# Side-chain preferences of a minibinder against a cytochrome c domain-containing protein

Target, a cytochrome c domain-containing protein: MLLPLAHGKTELIEVVRITDPVRHLGSEDLAGDTAAIWEGDQAQQVLSLIADLPGSELYRCFLPGWGIRAHSSTDQLFEIAFCFRCHGARIWGPGLPVEQRGQTFDAESPAAVELLHLFRSCLPD

Starting minibinder, 92 residues: SEEEEREIEYYKGELELMIDLANEVRERLEMKGKSVRDIDELINEIKEALKNSKTLEEFKRAMRRAGEIFYDIFMALPEDERRELYDFMASR

Structure prediction before any mutation:
């Protein structure tokens, strides 16, 4: 998956649990509850994993369950919403090229399975 | 401009996706004996926006408006019915 150039400035990732997927139809921002904060090496590891997500065929739904907000020391850089059911993602941020905003990813790929496992590890038992 | 035209095509694509999703929701509501008035008004509003919009700002406004209406339709349903619709939409 193509990440914004600004991703290299990321120092902190908010993990967002989405309980209201339909809020994201026609929206240009991520809404949900912060489930965890990932910093330093963990944040970079997750960004590398997202960058490694292979593309998929276009699915005709978008009902995201998880997202991230990426932050530098001073600014929110971008947001991503992931729909593992629909193999799609939306990326929002200032000045993003349209090619980056709506992307597909193979939610059955090893990288996606690992990413979803990391997201689910943020849920309380 | 070329960039502006690519932006417009992006928002048109999102609006067309919303029509496809709205038609699936309409089908489900009708099968359950629920009113389809609000979803039909949404579909018609999106179709009119696709036909009549000229500028990037008009398309952006249409996308935000469509999203708001769609959200209100879902939030007017009881929680168990919303969950069923999410599962229905994701299975398609």
């Amino acid at each position: 998956m193509l990440l914004p150039l600004a991703h290299g400035k990321t120092e902190l990732i908010e993990v967002v649990r989405i309980t209201d997927p339909v809020r994201h139809l026609g929206s240009e921002d991520l809404a949900g509850d912060t489930a965890a904060i990932w910093e330093g090496d963990q944040a970079q590891q997750v960004l590398s994993l997202i960058a490694d997500l292979p593309g998929s065929e276009l699915y005709r739904c978008f009902l995201p369950g998880w997202g991230i907000r990426a932050h530098s020391s001073t600014d929110q850089l971008f947001e991503i919403a992931f729909c593992f059911r629909c193999h799609g993602a939306r990326i929002w941020g200032p000045g993003l090229p349209v090619e980056q905003r709506g992307q597909t990813f193979d939610a059955e790929s090893p990288a996606a399975v690992e990413l979803l496992h990391l997201f689910r590890s943020c849920l309380p038992d | 401009s070329e960039e502006e035209e690519r932006e417009i095509e992006y928002y048109k694509g999102e609006l067309e996706l919303m029509i496809d999703l709205a038609n699936e929701v309409r089908e489900r509501l009708e099968m359950k004996g629920k009113s389809v008035r609000d979803i039909d008004e949404l579909i018609n509003e999106i179709k009119e926006a696709l036909k009549n919009s000229k500028t990037l700002e008009e398309f952006k406004r249409a996308m935000r408006r469509a999203g708001e209406i769609f959200y209100d339709i879902f939030m007017a349903l009881p929680e168990d019915e919303r969950r069923e619709l999410y599962d229905f939409m994701a299975s398609r």

The site centred on the target's D20 to E28 stretch, in which a short helical segment (P21, V22, R23) led into a loop bearing L25, G26 and E28. Binder helix 3 lay along this stretch. Binder helix 1 also touched it and reached the target's strand residue R90 and helical residues V98 and R101. Binder helix 4 met target P21, V22 and R85, as well as L63 in the loop running from Y59 to L63.

All structures and all changes in binding described here came from computation, and none was measured in the laboratory. Each design carried one substitution and was compared with the current lead, which at first was the starting sequence.

## Binder helix 1 and the patch at target V22

The first design made the substitution Y11->D in binder helix 1, where the tyrosine had rested against target E28 and formed a hydrogen bond with it. The predicted outcome for binding was a decline, and Y11 was kept. D11 held no steady contact with the target. Binder Y10 gained a hydrogen bond to target R90 and binder K60 paired with target E28, but binder M63 lost its contact with E28 and binder Y71 its hydrogen bond to target D20. Aspartate was probably too short to replace the ring, and its charge was a poor match for a glutamate.

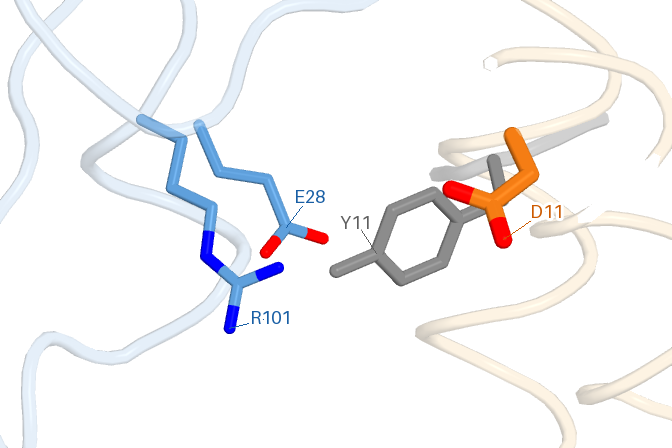
Y11->D beside target E28 and R101, with the old side chain in gray, the new one in orange and the target's residues in blue. These views use one predicted model apiece and draw its polar contacts as dashes; a bond that most other predictions lack is treated as absent in the text.

The next design assessed F74->S, at a helix 3 position whose ring had lain against target V22. Its predicted binding was far weaker than that of the current lead, and it was set aside. The variant could not be placed on the target with confidence, so its contacts could not be read. A small polar serine presumably left the valine without the nonpolar partner that phenylalanine had supplied.

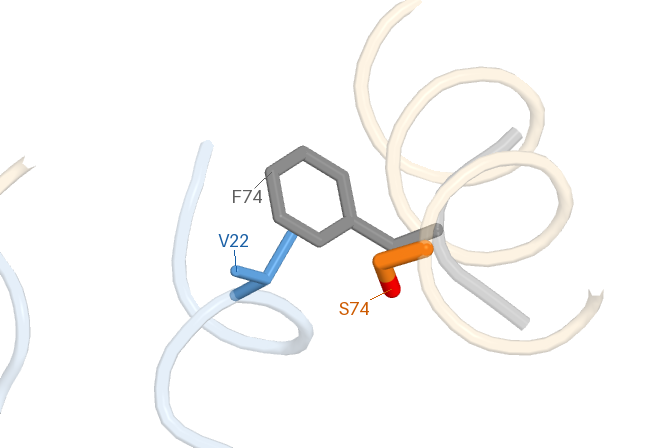
F74->S, shown with target V22.

E14->D shortened an acidic side chain in helix 1 that had formed a salt bridge with target R90. In modelled binding, this variant underperformed the current lead, so E14 stayed. D14 still formed the salt bridge, and the contacts alone did not explain the decline. One possibility is that the extra methylene of glutamate allowed the pair a more relaxed geometry.

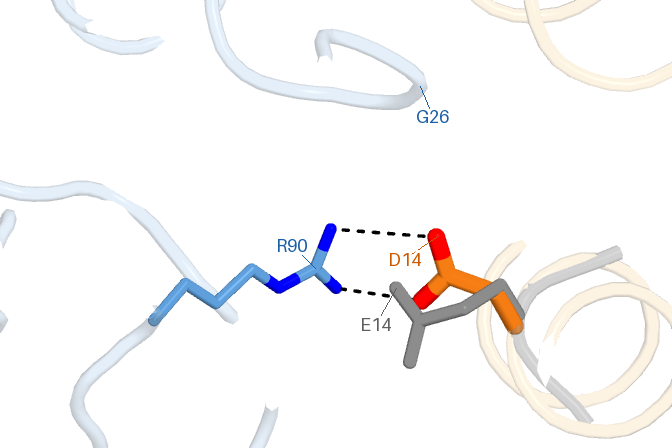
E14->D, shown with target G26 and R90.

L21->E placed a charge further along helix 1, where leucine had made a hydrophobic contact with target L25. The computed verdict was a loss, and L21 was retained. E21 lay against target C61 and L63 instead and formed a hydrogen bond with the backbone of F62. These contacts apparently did not repay the loss of the leucine pairing, perhaps because partly burying a carboxylate strips it of water.

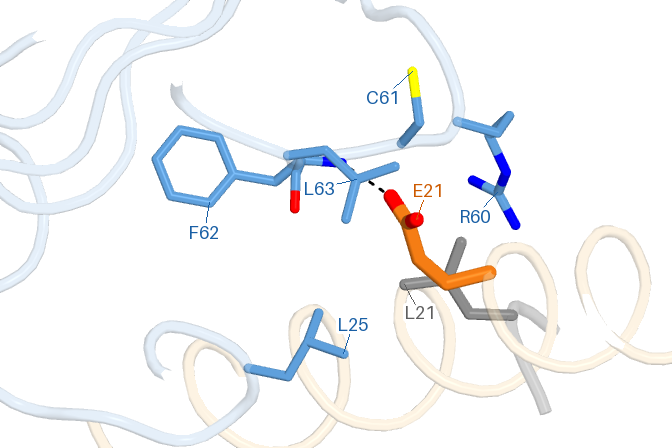
L21->E among target L25, R60, C61, F62 and L63.

Y10->E replaced a helix 1 tyrosine that had leaned on target V98 and R101. The substitution was predicted to reduce binding sharply and was not carried forward. No reliable arrangement of the complex emerged. Although glutamate could in principle pair with arginine, the result suggested that this position depended on a broad ring covering the valine and the arginine side chain.

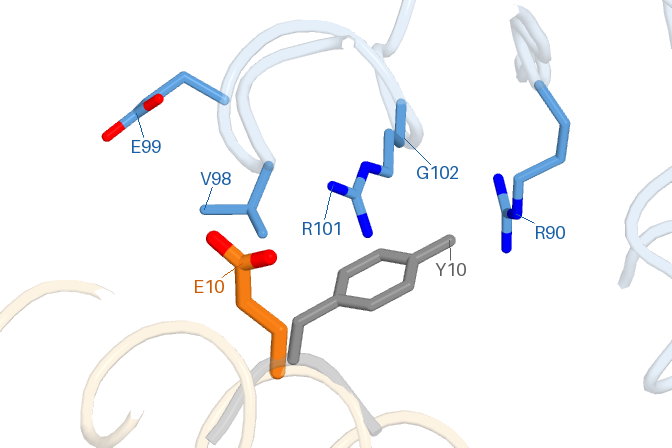
Y10->E laid onto the earlier design's pose, with target R90, V98, E99, R101 and G102.

## Binder helix 3 along target D20 to E28

M75->E altered a helix 3 methionine that had only grazed target D20. Swapped into the current lead, it left predicted binding about the same, and the lead was unchanged. E75 brought a negative charge close to that of D20, while binder R6 gained a contact with target V98. The like charges were probably tolerated because they sat at the rim of the interface, where water could screen them.

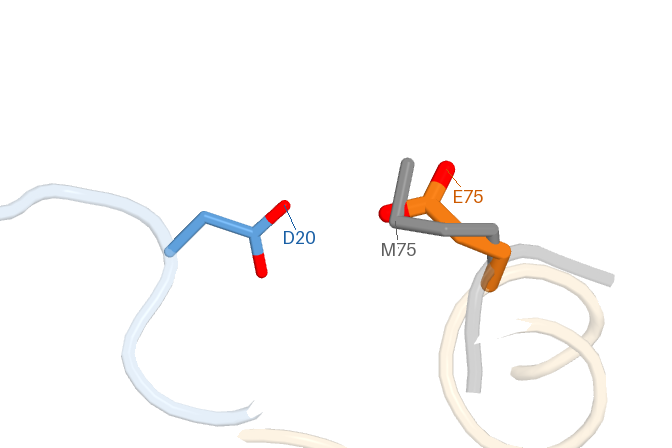
M75->E, shown with target D20.

Earlier in the same helix, M63->F changed a residue that had rested on target G26 and E28. The predicted outcome was an improvement, and this design became the current lead. F63 kept both contacts and added target S27. Elsewhere, binder R6 met target V98 and binder L17 met target Y59. Glycine leaves the backbone of a loop exposed, and a flat, rigid ring probably covered that surface better than a flexible methionine.

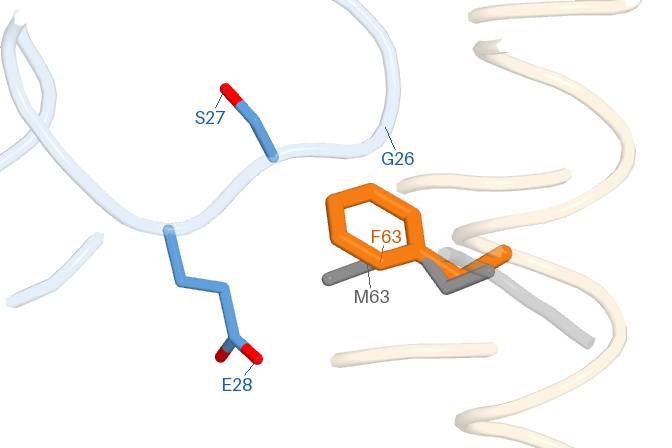
M63->F against target G26, S27 and E28.

F63->I then exchanged the ring spanning target G26, S27 and E28 for a branched aliphatic side chain. Binding was predicted to be far weaker than that of the current lead, which kept F63. I63 reached only G26, and binder Y11 no longer lay against target E28. Hydrophobicity alone therefore seemed insufficient: isoleucine, which branches close to the backbone, probably lacked the reach of either methionine or phenylalanine.

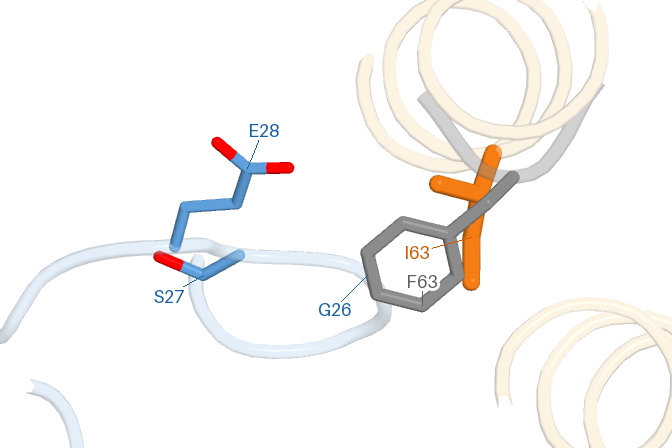
F63->I against target G26, S27 and E28.

## The target loop around R60

R92->Q changed the binder's C-terminal residue, which had made a backbone hydrogen bond to target R60 while holding its own positive charge near that arginine. The variant's computed binding paralleled the current lead, and R92 remained. Q92 made only glancing contact with R60, and binder R6 came away from target V98. Relief of charge repulsion may have offset the lost hydrogen bond, or the end of the chain may simply have contributed little.

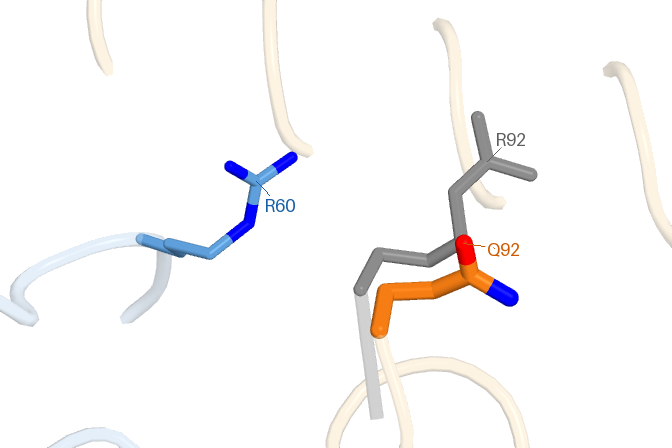
R92->Q, shown with target R60.

L17->F enlarged a helix 1 residue that had touched target Y59. The predicted verdict was a gain, and the design, now carrying F17 and F63, became the current lead. F17 lay across target Y59, R60, C61 and F62. Binder Y71 also gained packing against target D20, whereas binder R6 lost its contact with target V98. The larger ring appeared to fill space along the loop that leucine had left open, in surroundings whose aromatic residues suited it.

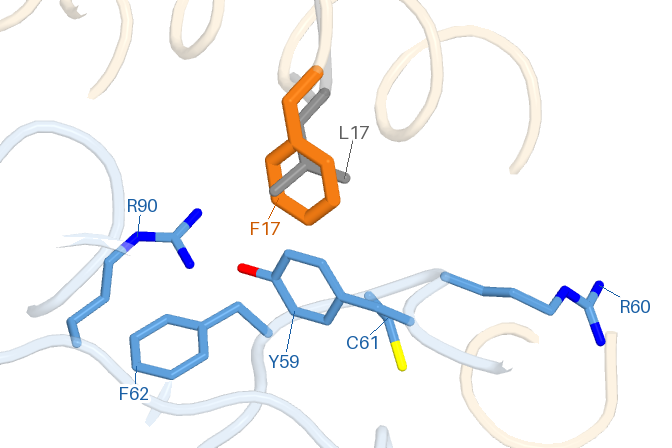
L17->F with target Y59, R60, C61, F62 and R90.

F17->V put a small branched residue in place of the ring that covered target Y59 to F62. The prediction was a large reduction in binding, so F17 was kept. V17 only brushed R60 and C61. Binder D20 gained a contact with target R60, but binder R92 lost its backbone hydrogen bond to that residue. Taken together, the residues examined at position 17 suggested that a side chain needed both length and breadth to engage this loop.

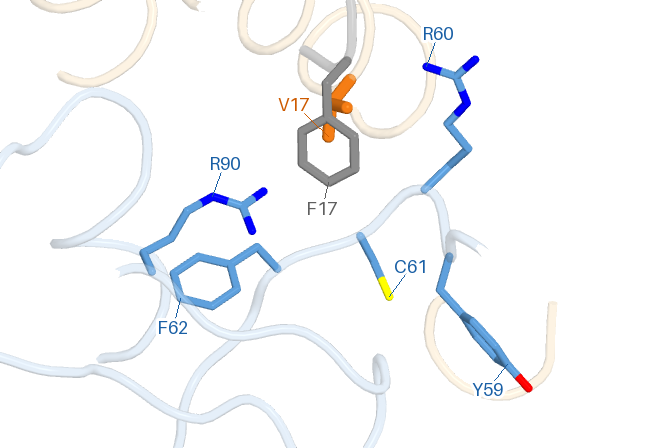
F17->V with target Y59, R60, C61, F62 and R90.

## Binder helix 3 facing target V22 and G26

R64->K exchanged one basic residue for another at a helix 3 position that had scarcely reached target G26. Introduced into the current lead, it did not appreciably alter modelled binding and was not adopted. K64 remained just as marginal to G26. The salt bridge between binder E24 and target R60 disappeared, as did the close approach of binder R92 to R60. A peripheral position that kept its charge probably had little to gain or lose.

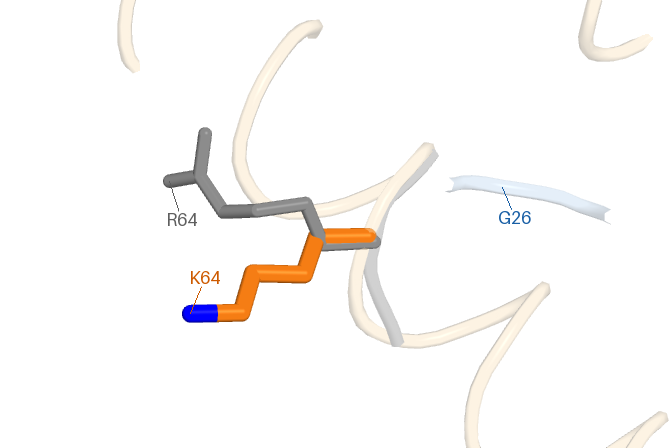
R64->K, shown with target G26.

F74->Y added a hydroxyl to the ring that sat on target V22. The expected outcome for binding was a decline, and F74 stayed. Y74 still lay on V22, and binder F70 joined it there. Binder R64 gained a salt bridge with target E28, and binder R92 a hydrogen bond to the backbone of target R60. However, binder L21 lost contact with target C61, and binder F63 with target S27. The hydroxyl may have been awkward to accommodate and shifted the binder. As with serine, a more polar residue fared worse here, although the penalty was smaller with the ring preserved.

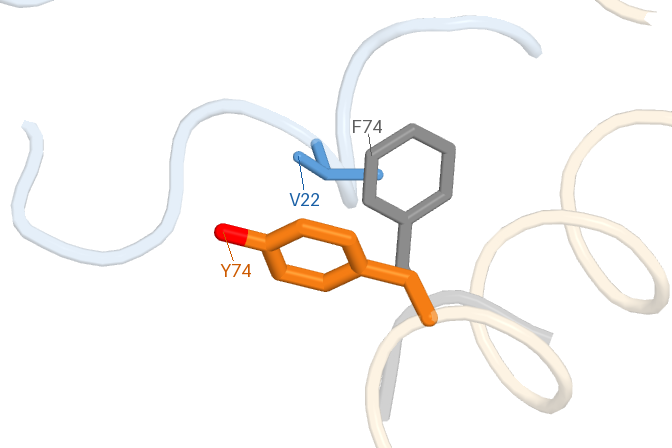
F74->Y, shown with target V22.

F63->W placed a larger aromatic group where phenylalanine had covered target G26, S27 and E28. Predicted binding was on par with that of the current lead, which retained F63. W63 covered the same residues, and binder K60 and R64 both formed salt bridges with E28. In exchange, binder Y11 lost its hydrogen bond and packing with E28, and binder E24 lost its salt bridge with target R60. The loop seemed to accept either ring, with the gains and losses around tryptophan roughly cancelling.

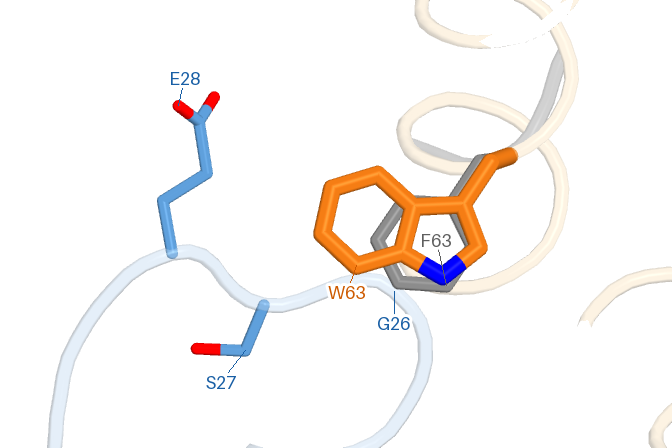
F63->W against target G26, S27 and E28.

## Binder helix 1 facing target R60 and V98

E24->D shortened the helix 1 glutamate that had formed a salt bridge with target R60. In predicted binding the variant outperformed the current lead and replaced it, adding D24 to F17 and F63. D24 made only slight contact with R60, and no new contacts appeared elsewhere, so the contacts did not account for the gain. The salt bridge appeared to be dispensable, in keeping with its loss in the R64->K and F63->W designs.

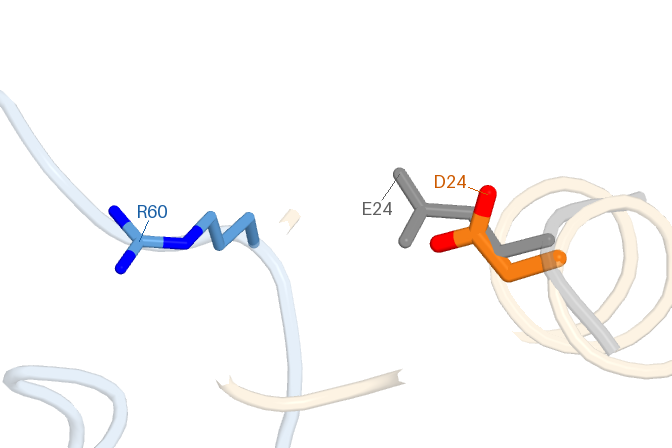
E24->D, shown with target R60.

Y10->Q put a neutral polar side chain in place of the tyrosine lying on target V98 and R101. The computed verdict was a large loss, and Y10 was retained. Q10 only skimmed target V98, R101 and G102. Because glutamine and glutamate both fared far worse than tyrosine, the missing ring was a likelier cause than charge.

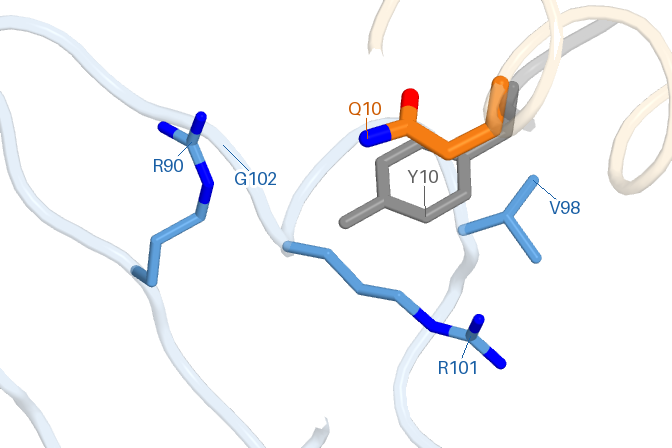
Y10->Q with target R90, V98, R101 and G102.

## The whole interface

The best design overall combined L17->F, E24->D and M63->F. Its predicted binding was far better than that of the starting sequence, and its interface was modelled with confidence.

Best design: SEEEEREIEYYKGELEFMIDLANDVRERLEMKGKSVRDIDELINEIKEALKNSKTLEEFKRAFRRAGEIFYDIFMALPEDERRELYDFMASR

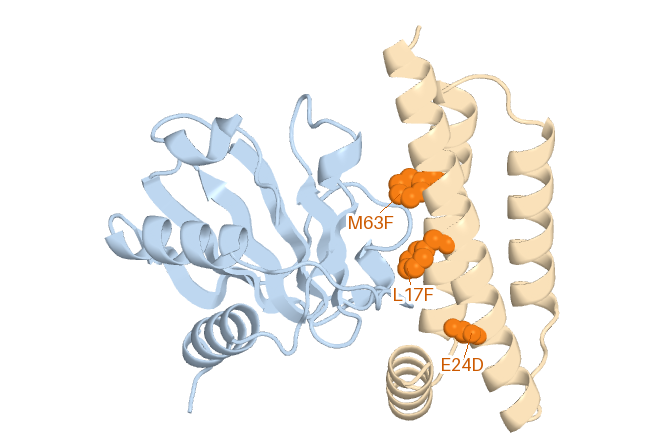
The final complex, with the target in pale blue, the binder in pale orange and the side chains that differ from the start as orange spheres.

The predictions favored a binder that presented aromatic side chains across the site. In helix 1, these were Y10 on target V98 and R101, Y11 on target E28, and F17 along the target's Y59 to F62 loop. In helix 3, they were phenylalanine or tryptophan at position 63 over target G26 to E28, and phenylalanine in preference to tyrosine at position 74 on target V22. Leucine was favored over glutamate at position 21, facing target L25. The preferred length of an acidic residue depended on its place: glutamate at position 14 for target R90, but aspartate at position 24 near target R60. Binder E7, M18, F70, Y71 and the helix 4 residues Y86, D87, M89 and A90 also contacted the target, but were not varied.

The predictions disfavored short branched residues at positions 17 and 63, smaller polar or acidic replacements for the rings at 10, 11 and 74, and a negative charge at 21. The peripheral positions 64, 75 and 92 each tolerated the substitution examined, with no predicted benefit.